# Mutating an antibody Fv against a Bacillus DUF2691 protein

Target, a DUF2691 domain-containing protein from Bacillus (possibly one domain of it): MRRGVSFEIPNRSGCFLSDVLKPIRISDYDWLLDGCEWYIVQHERLTDEELFPGDQNVVEGEALQTRLANTSYTIFADMKAFPKNQHPEQIETYGEFIKSDCRLVVLIADSCYASIYCKDQKQIGLLYRNAKACGFGHVEYITDENDARTGMHV

Starting Fv, each chain numbered sequentially: VH: EVQLVESGGDLVKPGGSLKLSCAASGFTIGKHRMSWVRQTPDKRLEWVATIRKGSSSPYYPDTVKGRFTISRDNAKNTLYLQMSSLKSEDTAMYYCTRVSLLPSSSPRDQPYWGQGTSVTVSS VL: NIMMTQSPSSLAVSAGEKVTMNCKSSQSLLQEFNGEDSLAWYQQKPGQSPKLLIYWASNRASGVPDRFTGSGSGTDFTLTISSVQTEDLAVYYCHQDYTGSTSTFGGGTKLEIK

Predicted structure:
């Protein structure tokens, strides 16, 4: 059974989160953000402005979509999509993800290692093809057999 | 004035366990990357654990992975290192550090090191 | 894993002399997004914790005398002390944190004053 997709984004500034999530209707969800280290880039320089400030935030999909259009540098990202008007609660394990209302988990570590978990098998296929089309490195499915991740955080 | 004060270092036998503490003041521990770095008797420095803000996953080198656990208590503004299955190679001075969040050189975000706490693992 | 190699392991000089010490990394530390090398130099005086001297290969930390100069890029880095003072007795370490999750120190260079 497929759990999601993993791949490598370039270790530089850009709009890679927007590119990665192109198959996803970001605005349809509320997003739980946690422990993100991501910064706005202006005139090819890193700024002090975080893409979203704070340790843990629930943000509307429309606001997230708007902010992701900025050129940014992402070192760590932890983003969990919930149906609108739910009360998002943190997800610690894959088992908790499956039992919860959460639809999508997006994890980025060390500026380049991306993992996206998704419950919908058709959407997993779309995310895989999108990552390939973007030219990202080492695009693979995450499966029940190969997943070594112990927690839904980075 | 940033301060990091480590405690809990002791003499223990191989296979034993020990929990180190690092009391932080002058900043909010939960909003920063925090690390433990050890210095062995031959003066070599080795990173042993990092915890990031939020509910993030800790990071460890292979030398201690599975044996050491970094954690924090944000209400007490305190960082911890739980060590188990201790070996003679774990004998070192253990430093608590605050790591800079930005690549930029902001003076406020310069790394800070505590005074260290000594751990000796000996039969 | 990024290996850091320092040389020499120790040296002894007279006060006023110029000192250089070297650090090599097993891969480039150049960060593409800002054009800076993720390389720092630390000073550890006897009985003290390490203190940051140089960040991003060549930038002096606050309060560091201008006799300390960092140089190099990519995989080869140098710390230079233009006129050694007696208070410069220490072990000097290079350090990389190229990724956000891990870091590595060099083995250190012990500086002694004759």
């Amino acid at each position: 059974m497929r759990r999601g997709v993993s791949f490598e984004i370039p270790n530089r500034s850009g709009c890679f989160l927007s590119d990665v999530l192109k198959p996803i209707r970001i605005s349809d969800y509320d997003w739980l953000l946690d422990g993100c280290e991501w910064y706005i880039v202006q005139h090819e320089r890193l700024t002090d402005e975080e893409l979203f400030p704070g340790d843990q935030n629930v943000v509307e999909g429309e606001a997230l979509q708007t902010r992701l259009a900025n050129t940014s540098y992402t070192i760590f990202a932890d983003m969990k999509a919930f149906p609108k008007n739910q009360h998002p609660e943190q997800i610690e394990t894959y088992g908790e993800f499956i039992k919860s209302d959460c639809r999508l988990v997006v994890l980025i570590a060390d500026s380049c290692y991306a993992s996206i978990y998704c419950k919908d098998q058709k959407q997993i296929g779309l995310l895989y093809r999108n990552a390939k089309a973007c030219g990202f490195g080492h695009v693979e499915y995450i499966t029940d057999e190969n997943d070594a991740r112990t927690g839904m955080h980075v | 004035e940033v301060q990091l004060v480590e405690s809990g270092g002791d003499l223990v036998k191989p296979g034993g366990s020990l929990k180190l503490s690092c009391a932080a003041s002058g900043f909010t521990i939960g909003k920063h990357r925090m690390s433990w770095v050890r210095q062995t008797p031959d003066k070599r420095l080795e990173w042993v654990a990092t915890i990031r803000k939020g509910s993030s996953s800790p990071y460890y080198p292979d030398t201690v992975k599975g044996r050491f656990t970094i954690s924090r208590d944000n209400a007490k503004n305190t960082l911890y290192l739980q060590m188990s299955s201790l070996k003679s190679e774990d004998t070192a001075m253990y430093y608590c550090t605050r790591v800079s969040l930005l690549p930029s050189s902001s003076p406020r975000d310069q790394p800070y090191w505590g005074q260290g706490t000594s751990v000796t693992v000996s039969s | 894993n990024i290996m850091m190699t320092q040389s020499p392991s120790s040296l002894a000089v007279s006060a006023g002399e110029k000192v250089t010490m070297n650090c090599k990394s097993s891969q480039s530390l150049l960060q593409e997004f800002n054009g800076e090398d993720s390389l720092a130099w630390y000073q550890q005086k006897p009985g003290q914790s390490p203190k940051l001297l140089i960040y991003w290969a060549s930038n002096r930390a606050s309060g560091v005398p201008d006799r300390f100069t960092g140089s190099g890029s990519g995989t080869d880095f140098t710390l230079t002390i233009s006129s050694v003072q007696t208070e410069d007795l220490a072990v000097y370490y290079c350090h990389q944190d190229y990724t956000g999750s891990t870091s590595t120190f060099g083995g250190g260079t012990k500086l002694e004053i004759k």

The site combined acidic side chains with exposed hydrophobic ones. Heavy-chain R33 and R52 formed salt bridges with target E37, and heavy-chain K53 with E50, while CDR-H2 hydrogen-bonded to target D34, G35, C36, H153 and V154. Light-chain F33 lay against target L46 and Y73, and CDR-L3 hydrogen-bonded to target D110. All structures and binding outcomes here are model predictions, not experimental findings.

## Mutant 1

Heavy-chain G to P at position 30 and L to M at 102, with light-chain F to M at 33, were inferior by the score to the starting design. Both methionines kept the old contacts, M102 adding target L46 and M33 adding R12, which light-chain E32 lost. P30 still only grazed target D55. These contacts did not explain the decline.

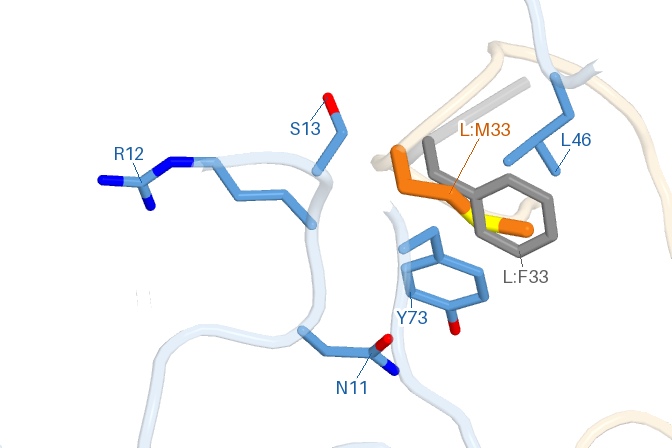
Light-chain F to M at 33 near target R12, L46 and Y73, with the old side chain gray, the new orange and target residues blue. Dashes in these pictures mark polar contacts in a single prediction; a bond that most other predictions lack is treated as absent in the text.

## Mutant 2

Light-chain F to S at position 33, alone, was far inferior by the score. No reliable pose emerged. A small polar side chain probably could not cover target L46 and Y73 as the ring had.

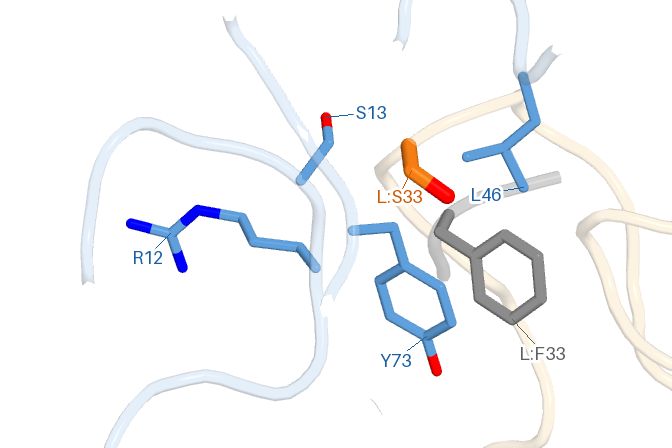
Light-chain F to S at 33, with target R12, L46 and Y73.

## Mutant 3

Heavy-chain Y to T at position 59 and light-chain S to D at 101 made a far inferior pair, and the complex could not be modelled with confidence. Y59 had rested against target F76, and S101 had hydrogen-bonded to D110. Losing the ring or bringing two carboxylates together could each have been responsible.

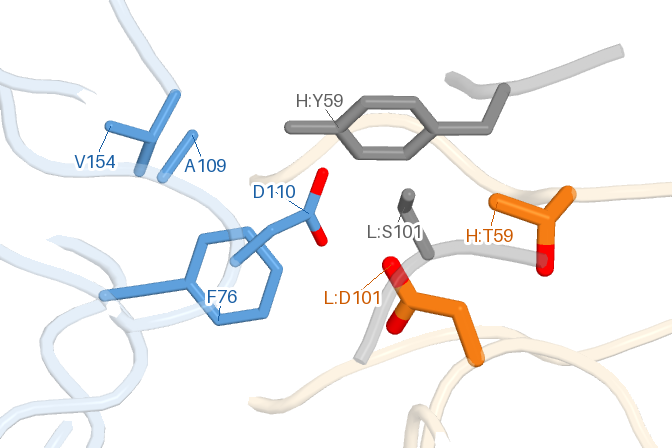
Light-chain S to D at 101 and heavy-chain Y to T at 59, with target F76 and D110.

## Mutant 4

With heavy-chain R to V at position 52, S to K at 104 and light-chain F to W at 33, the mutant scored as far inferior. V52 still met target F76 but gave up the E37 salt bridge and hydrogen bonds to the G35 and V154 backbone, plausibly the main cost. K104 found no lasting partner, while W33 spread onto target R12 and S13.

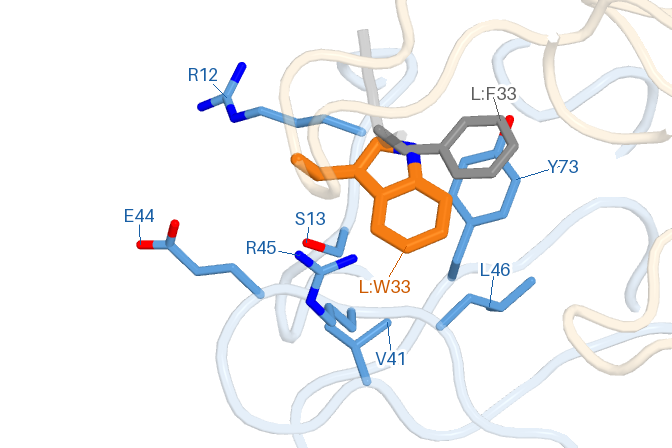
Light-chain F to W at 33, with target R12, S13, L46 and Y73.

## Mutant 5

Three heavy-chain mutations, G to H at position 54, Y to F at 59 and L to F at 101, proved inferior. H54 pressed against target G35 and G54, F59 retained F76, and F101 reached I75. However, the pose shifted, and heavy-chain R52 and K53 lost hydrogen bonds to the V154 and C36 backbone, respectively.

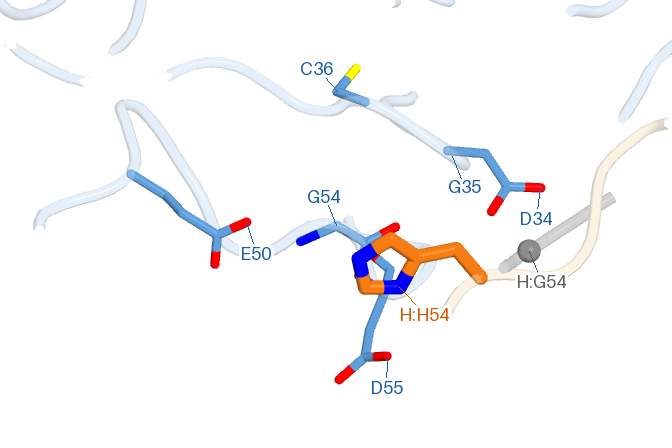
Heavy-chain G to H at 54, with target G35, C36 and G54.

## Mutant 6

Heavy-chain G to N at position 30 and G to K at 54, plus light-chain F to N at 33, were also inferior by the score. K54 took over the salt bridge to target E50, while heavy-chain K53 lost G35, C36 and E50. N30 made no stable contact, and N33 kept Y73 but not L46. Both replacements of heavy-chain G54 had accompanied disruption of K53, suggesting little room for bulk there.

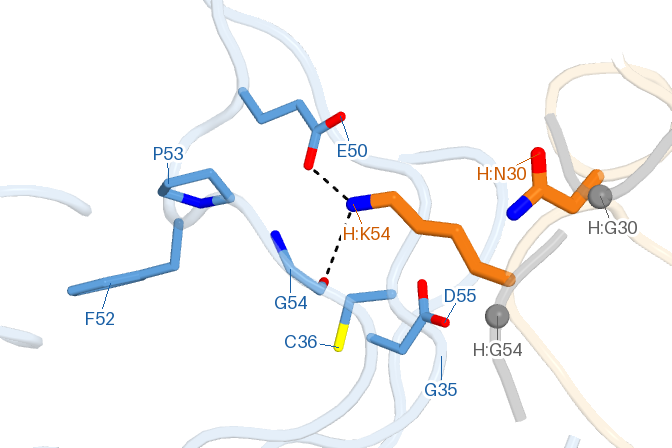
Heavy-chain G to K at 54 and G to N at 30 near target G35, E50 and D55, with the old binder laid onto the new pose.

## Mutant 7

Heavy-chain S to G at position 105 and R to P at 108 gave a superior mutant, which became the current lead. Neither original CDR-H3 residue had engaged the target consistently. G105 now brushed target L46, T47 and D48, while P108 stayed clear. Heavy-chain S57 gained hydrogen bonds to H153, although K53 lost its bond to C36. Glycine and proline may have helped by altering the loop's preferred shape.

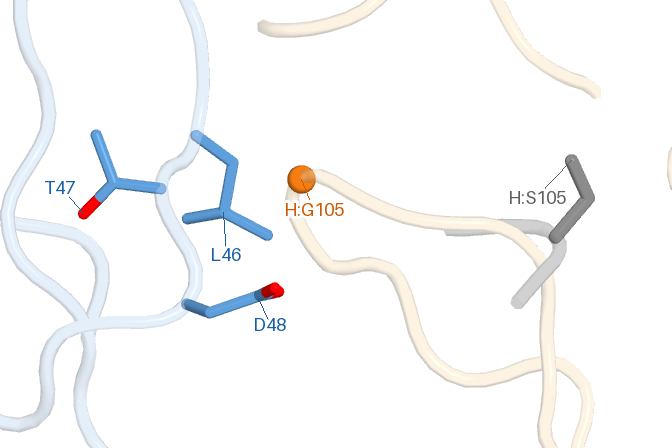
Heavy-chain S to G at 105 near target L46, T47 and D48, with the old binder laid onto the new pose.

## Mutant 8

Light-chain T to I at position 99 was level with the current lead and was not kept. Isoleucine retained target D110 and added Y73, but heavy-chain S57 lost some of its hold on H153 and V154, perhaps cancelling the gain.

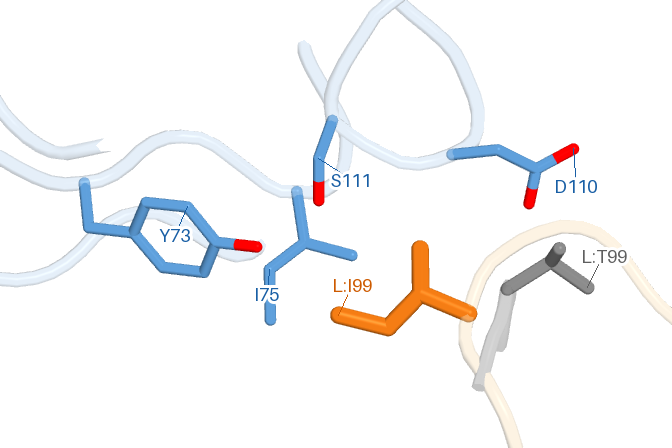
Light-chain T to I at 99, with target Y73 and D110.

## Mutant 9

The score put light-chain Y to I at position 98 as inferior. Tyrosine had hydrogen-bonded to target N11, whereas isoleucine, shorter and nonpolar, made no persistent contact. Heavy-chain S57 lost the same contacts as in the neutral mutant 8, so the missing N11 bond seemed the likelier cause.

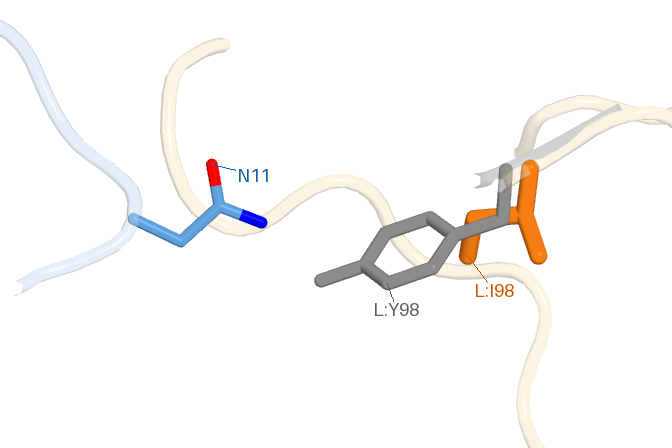
Light-chain Y to I at 98, with target N11.

## Mutant 10

Heavy-chain R to E at position 52 was far inferior, leaving no dependable pose. Arginine had paired with target E37, donated hydrogen bonds to the G35 and V154 backbone and leaned on F76. Glutamate could not act as that donor and presumably repelled E37.

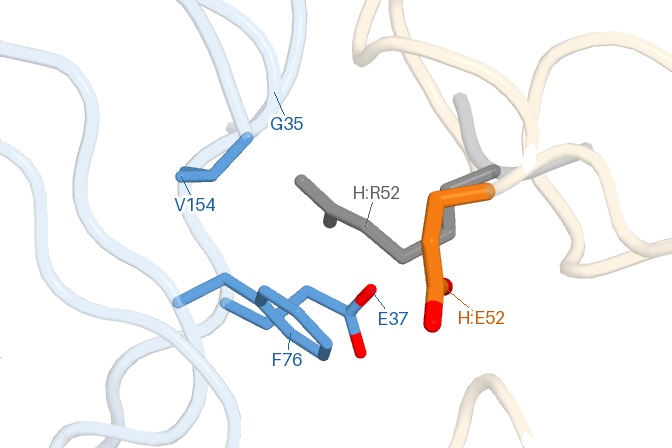
Heavy-chain R to E at 52 near target G35, E37, F76 and V154, with the mutant laid onto the earlier design's pose.

## Mutant 11

Heavy-chain R to T at position 33 with S to T at 104 came out inferior by the score. T104 went beyond serine's glancing contact, meeting target L46, T47 and D48 and hydrogen-bonding to the last. T33, however, scarcely reached E37, and the lost salt bridge probably outweighed those gains.

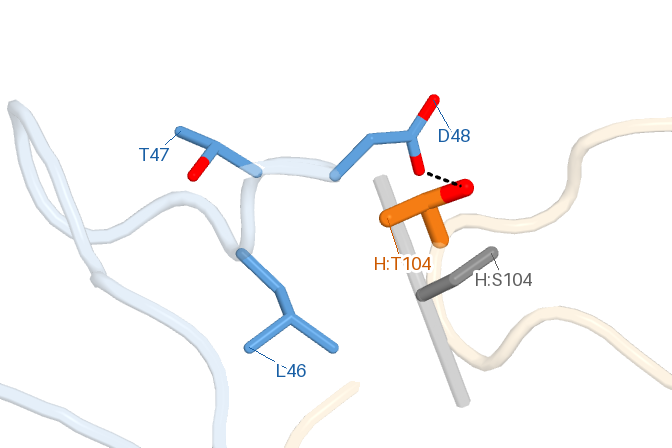
Heavy-chain S to T at 104, with target L46, T47 and D48.

## Mutant 12

Changing heavy-chain S to P at position 56 yielded an inferior mutant. Serine's faint contact with target H153 and V154 disappeared, and neighboring S57 lost a hydrogen bond to the H153 backbone. Proline may have constrained CDR-H2 unfavorably.

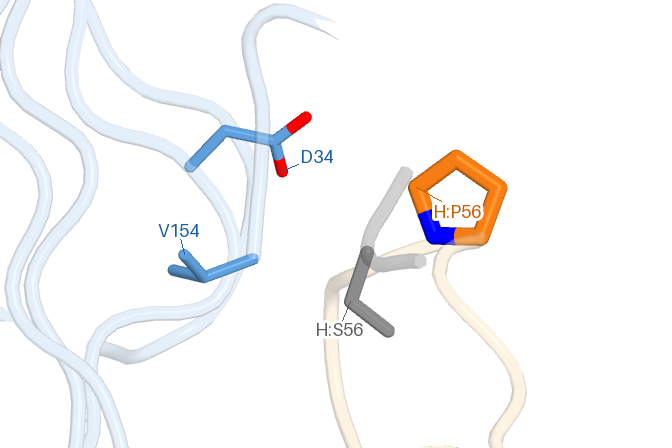
Heavy-chain S to P at 56, with target D34 and V154.

## Mutant 13

Heavy-chain R to L at position 33 and S to K at 57 were far inferior by the score, and the binding mode became uncertain. Leucine could not form the salt bridge to target E37, and lysine replaced a compact residue hydrogen-bonded to H153 and V154. Their effects could not be separated.

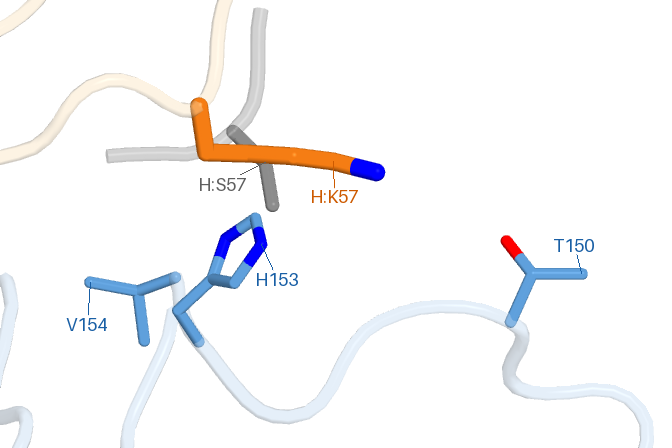
Heavy-chain S to K at 57, with target T150, H153 and V154.

## Mutant 14

Heavy-chain Y to W at position 59, alongside S to T at 106, was inferior to the current lead. Tryptophan met target F76 more fully than tyrosine had, but T106 dropped serine's hydrogen bond to D48, and heavy-chain S57 lost its bonds to H153. The larger ring may have disturbed nearby S57.

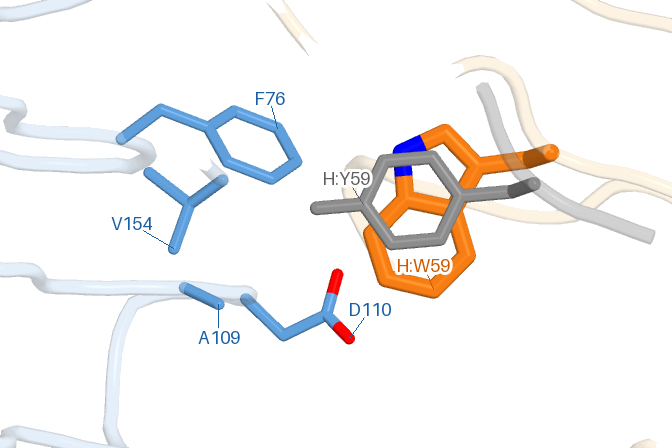
Heavy-chain Y to W at 59, with target F76, D110 and V154.

## Mutant 15

Heavy-chain S to T at position 104 and S to K at 106, with light-chain F to V at 33, were superior by the score and became the current lead. T104 settled against target Y39, and K106 traded the D48 hydrogen bond for a light touch. V33 still covered L46 and Y73, so a ring appeared unnecessary there. Light-chain E32 regained R12 and heavy-chain K53 its C36 bond, while S57 lost some contacts. No single mutation could be credited.

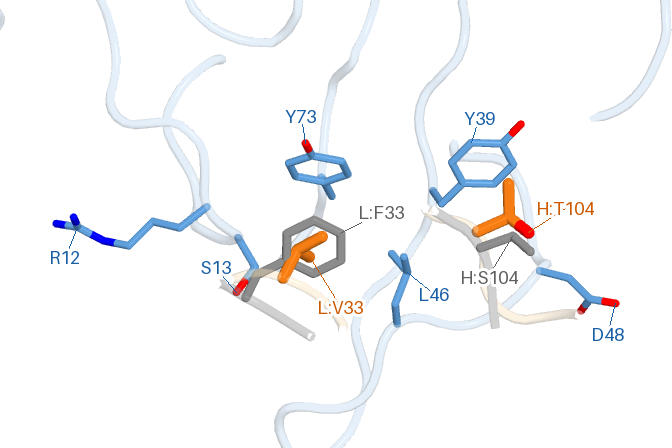
Light-chain F to V at 33 and heavy-chain S to T at 104, with target Y39, L46 and Y73.

## Mutant 16

Heavy-chain L to Y at position 101 scored as superior and was carried forward. Neither residue held a contact with the target, although heavy-chain S55 gained a backbone hydrogen bond to H153. The benefit was presumably indirect, and the contacts left it largely unexplained.

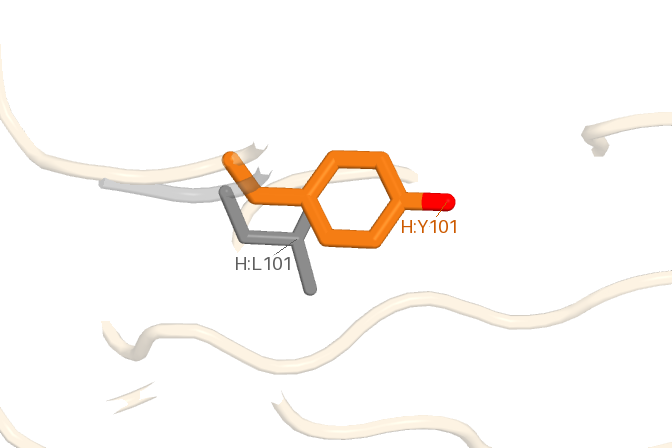
Heavy-chain L to Y at 101, with no target residue close enough to be drawn.

## Mutant 17

Heavy-chain R to H at position 52 was inferior by the score. Histidine preserved the contact with target F76 but lost the E37 salt bridge and the bonds to G35 and V154, probably being too short and largely uncharged. New bonds from heavy-chain S57 to H153 did not compensate.

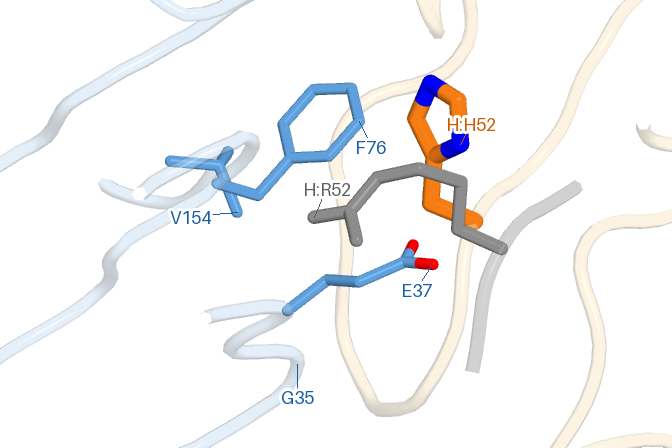
Heavy-chain R to H at 52, with target G35, E37, F76 and V154.

## The resulting design

Mutant 16 was the best overall, far superior to the start by the score and with a confidently predicted interface. It carried heavy-chain Y101, T104, G105, K106 and P108, plus light-chain V33.

Final sequence: VH: EVQLVESGGDLVKPGGSLKLSCAASGFTIGKHRMSWVRQTPDKRLEWVATIRKGSSSPYYPDTVKGRFTISRDNAKNTLYLQMSSLKSEDTAMYYCTRVSYLPTGKPPDQPYWGQGTSVTVSS VL: NIMMTQSPSSLAVSAGEKVTMNCKSSQSLLQEVNGEDSLAWYQQKPGQSPKLLIYWASNRASGVPDRFTGSGSGTDFTLTISSVQTEDLAVYYCHQDYTGSTSTFGGGTKLEIK

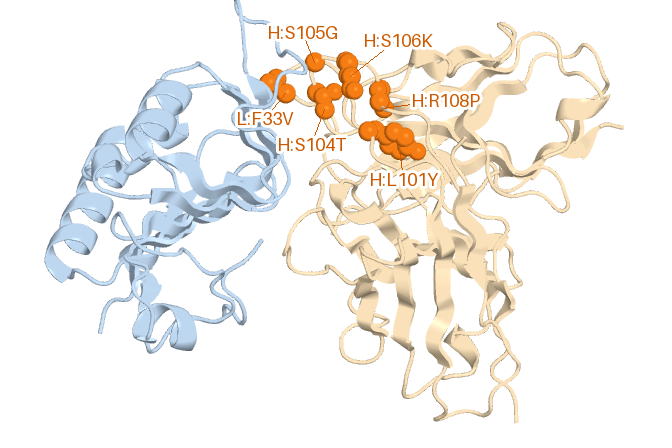
The whole final complex, with the target pale blue, the binder pale orange and side chains that differ from the start as orange spheres.

## What this target wants

The predictions favored positive charge facing the acidic patch: heavy-chain R33 and R52 at target E37, and K53 at E50. R52 had the clearest support, as both single replacements were inferior. The preferred CDR-H2 also kept G54 and the serines at 55 to 57, with hydrogen bonds to target D34, H153 and V154, and Y59 against F76.

On the light chain, they favored a nonpolar residue at 33 over target L46 and Y73, with valine sufficient, Y98 within reach of N11, and S101 bonding to D110. The gains involved CDR-H3, which finished against target Y39, D48, Y73 and I75, although some of its mutations seemed to act indirectly.

The predictions argued against replacing heavy-chain R52, or placing proline at heavy-chain 56, serine at light-chain 33 or isoleucine at light-chain 98. More tentatively, since these were tested only in combination, they disfavored losing heavy-chain R33, adding bulk at heavy-chain 54 or 57, and putting an acid opposite target D110.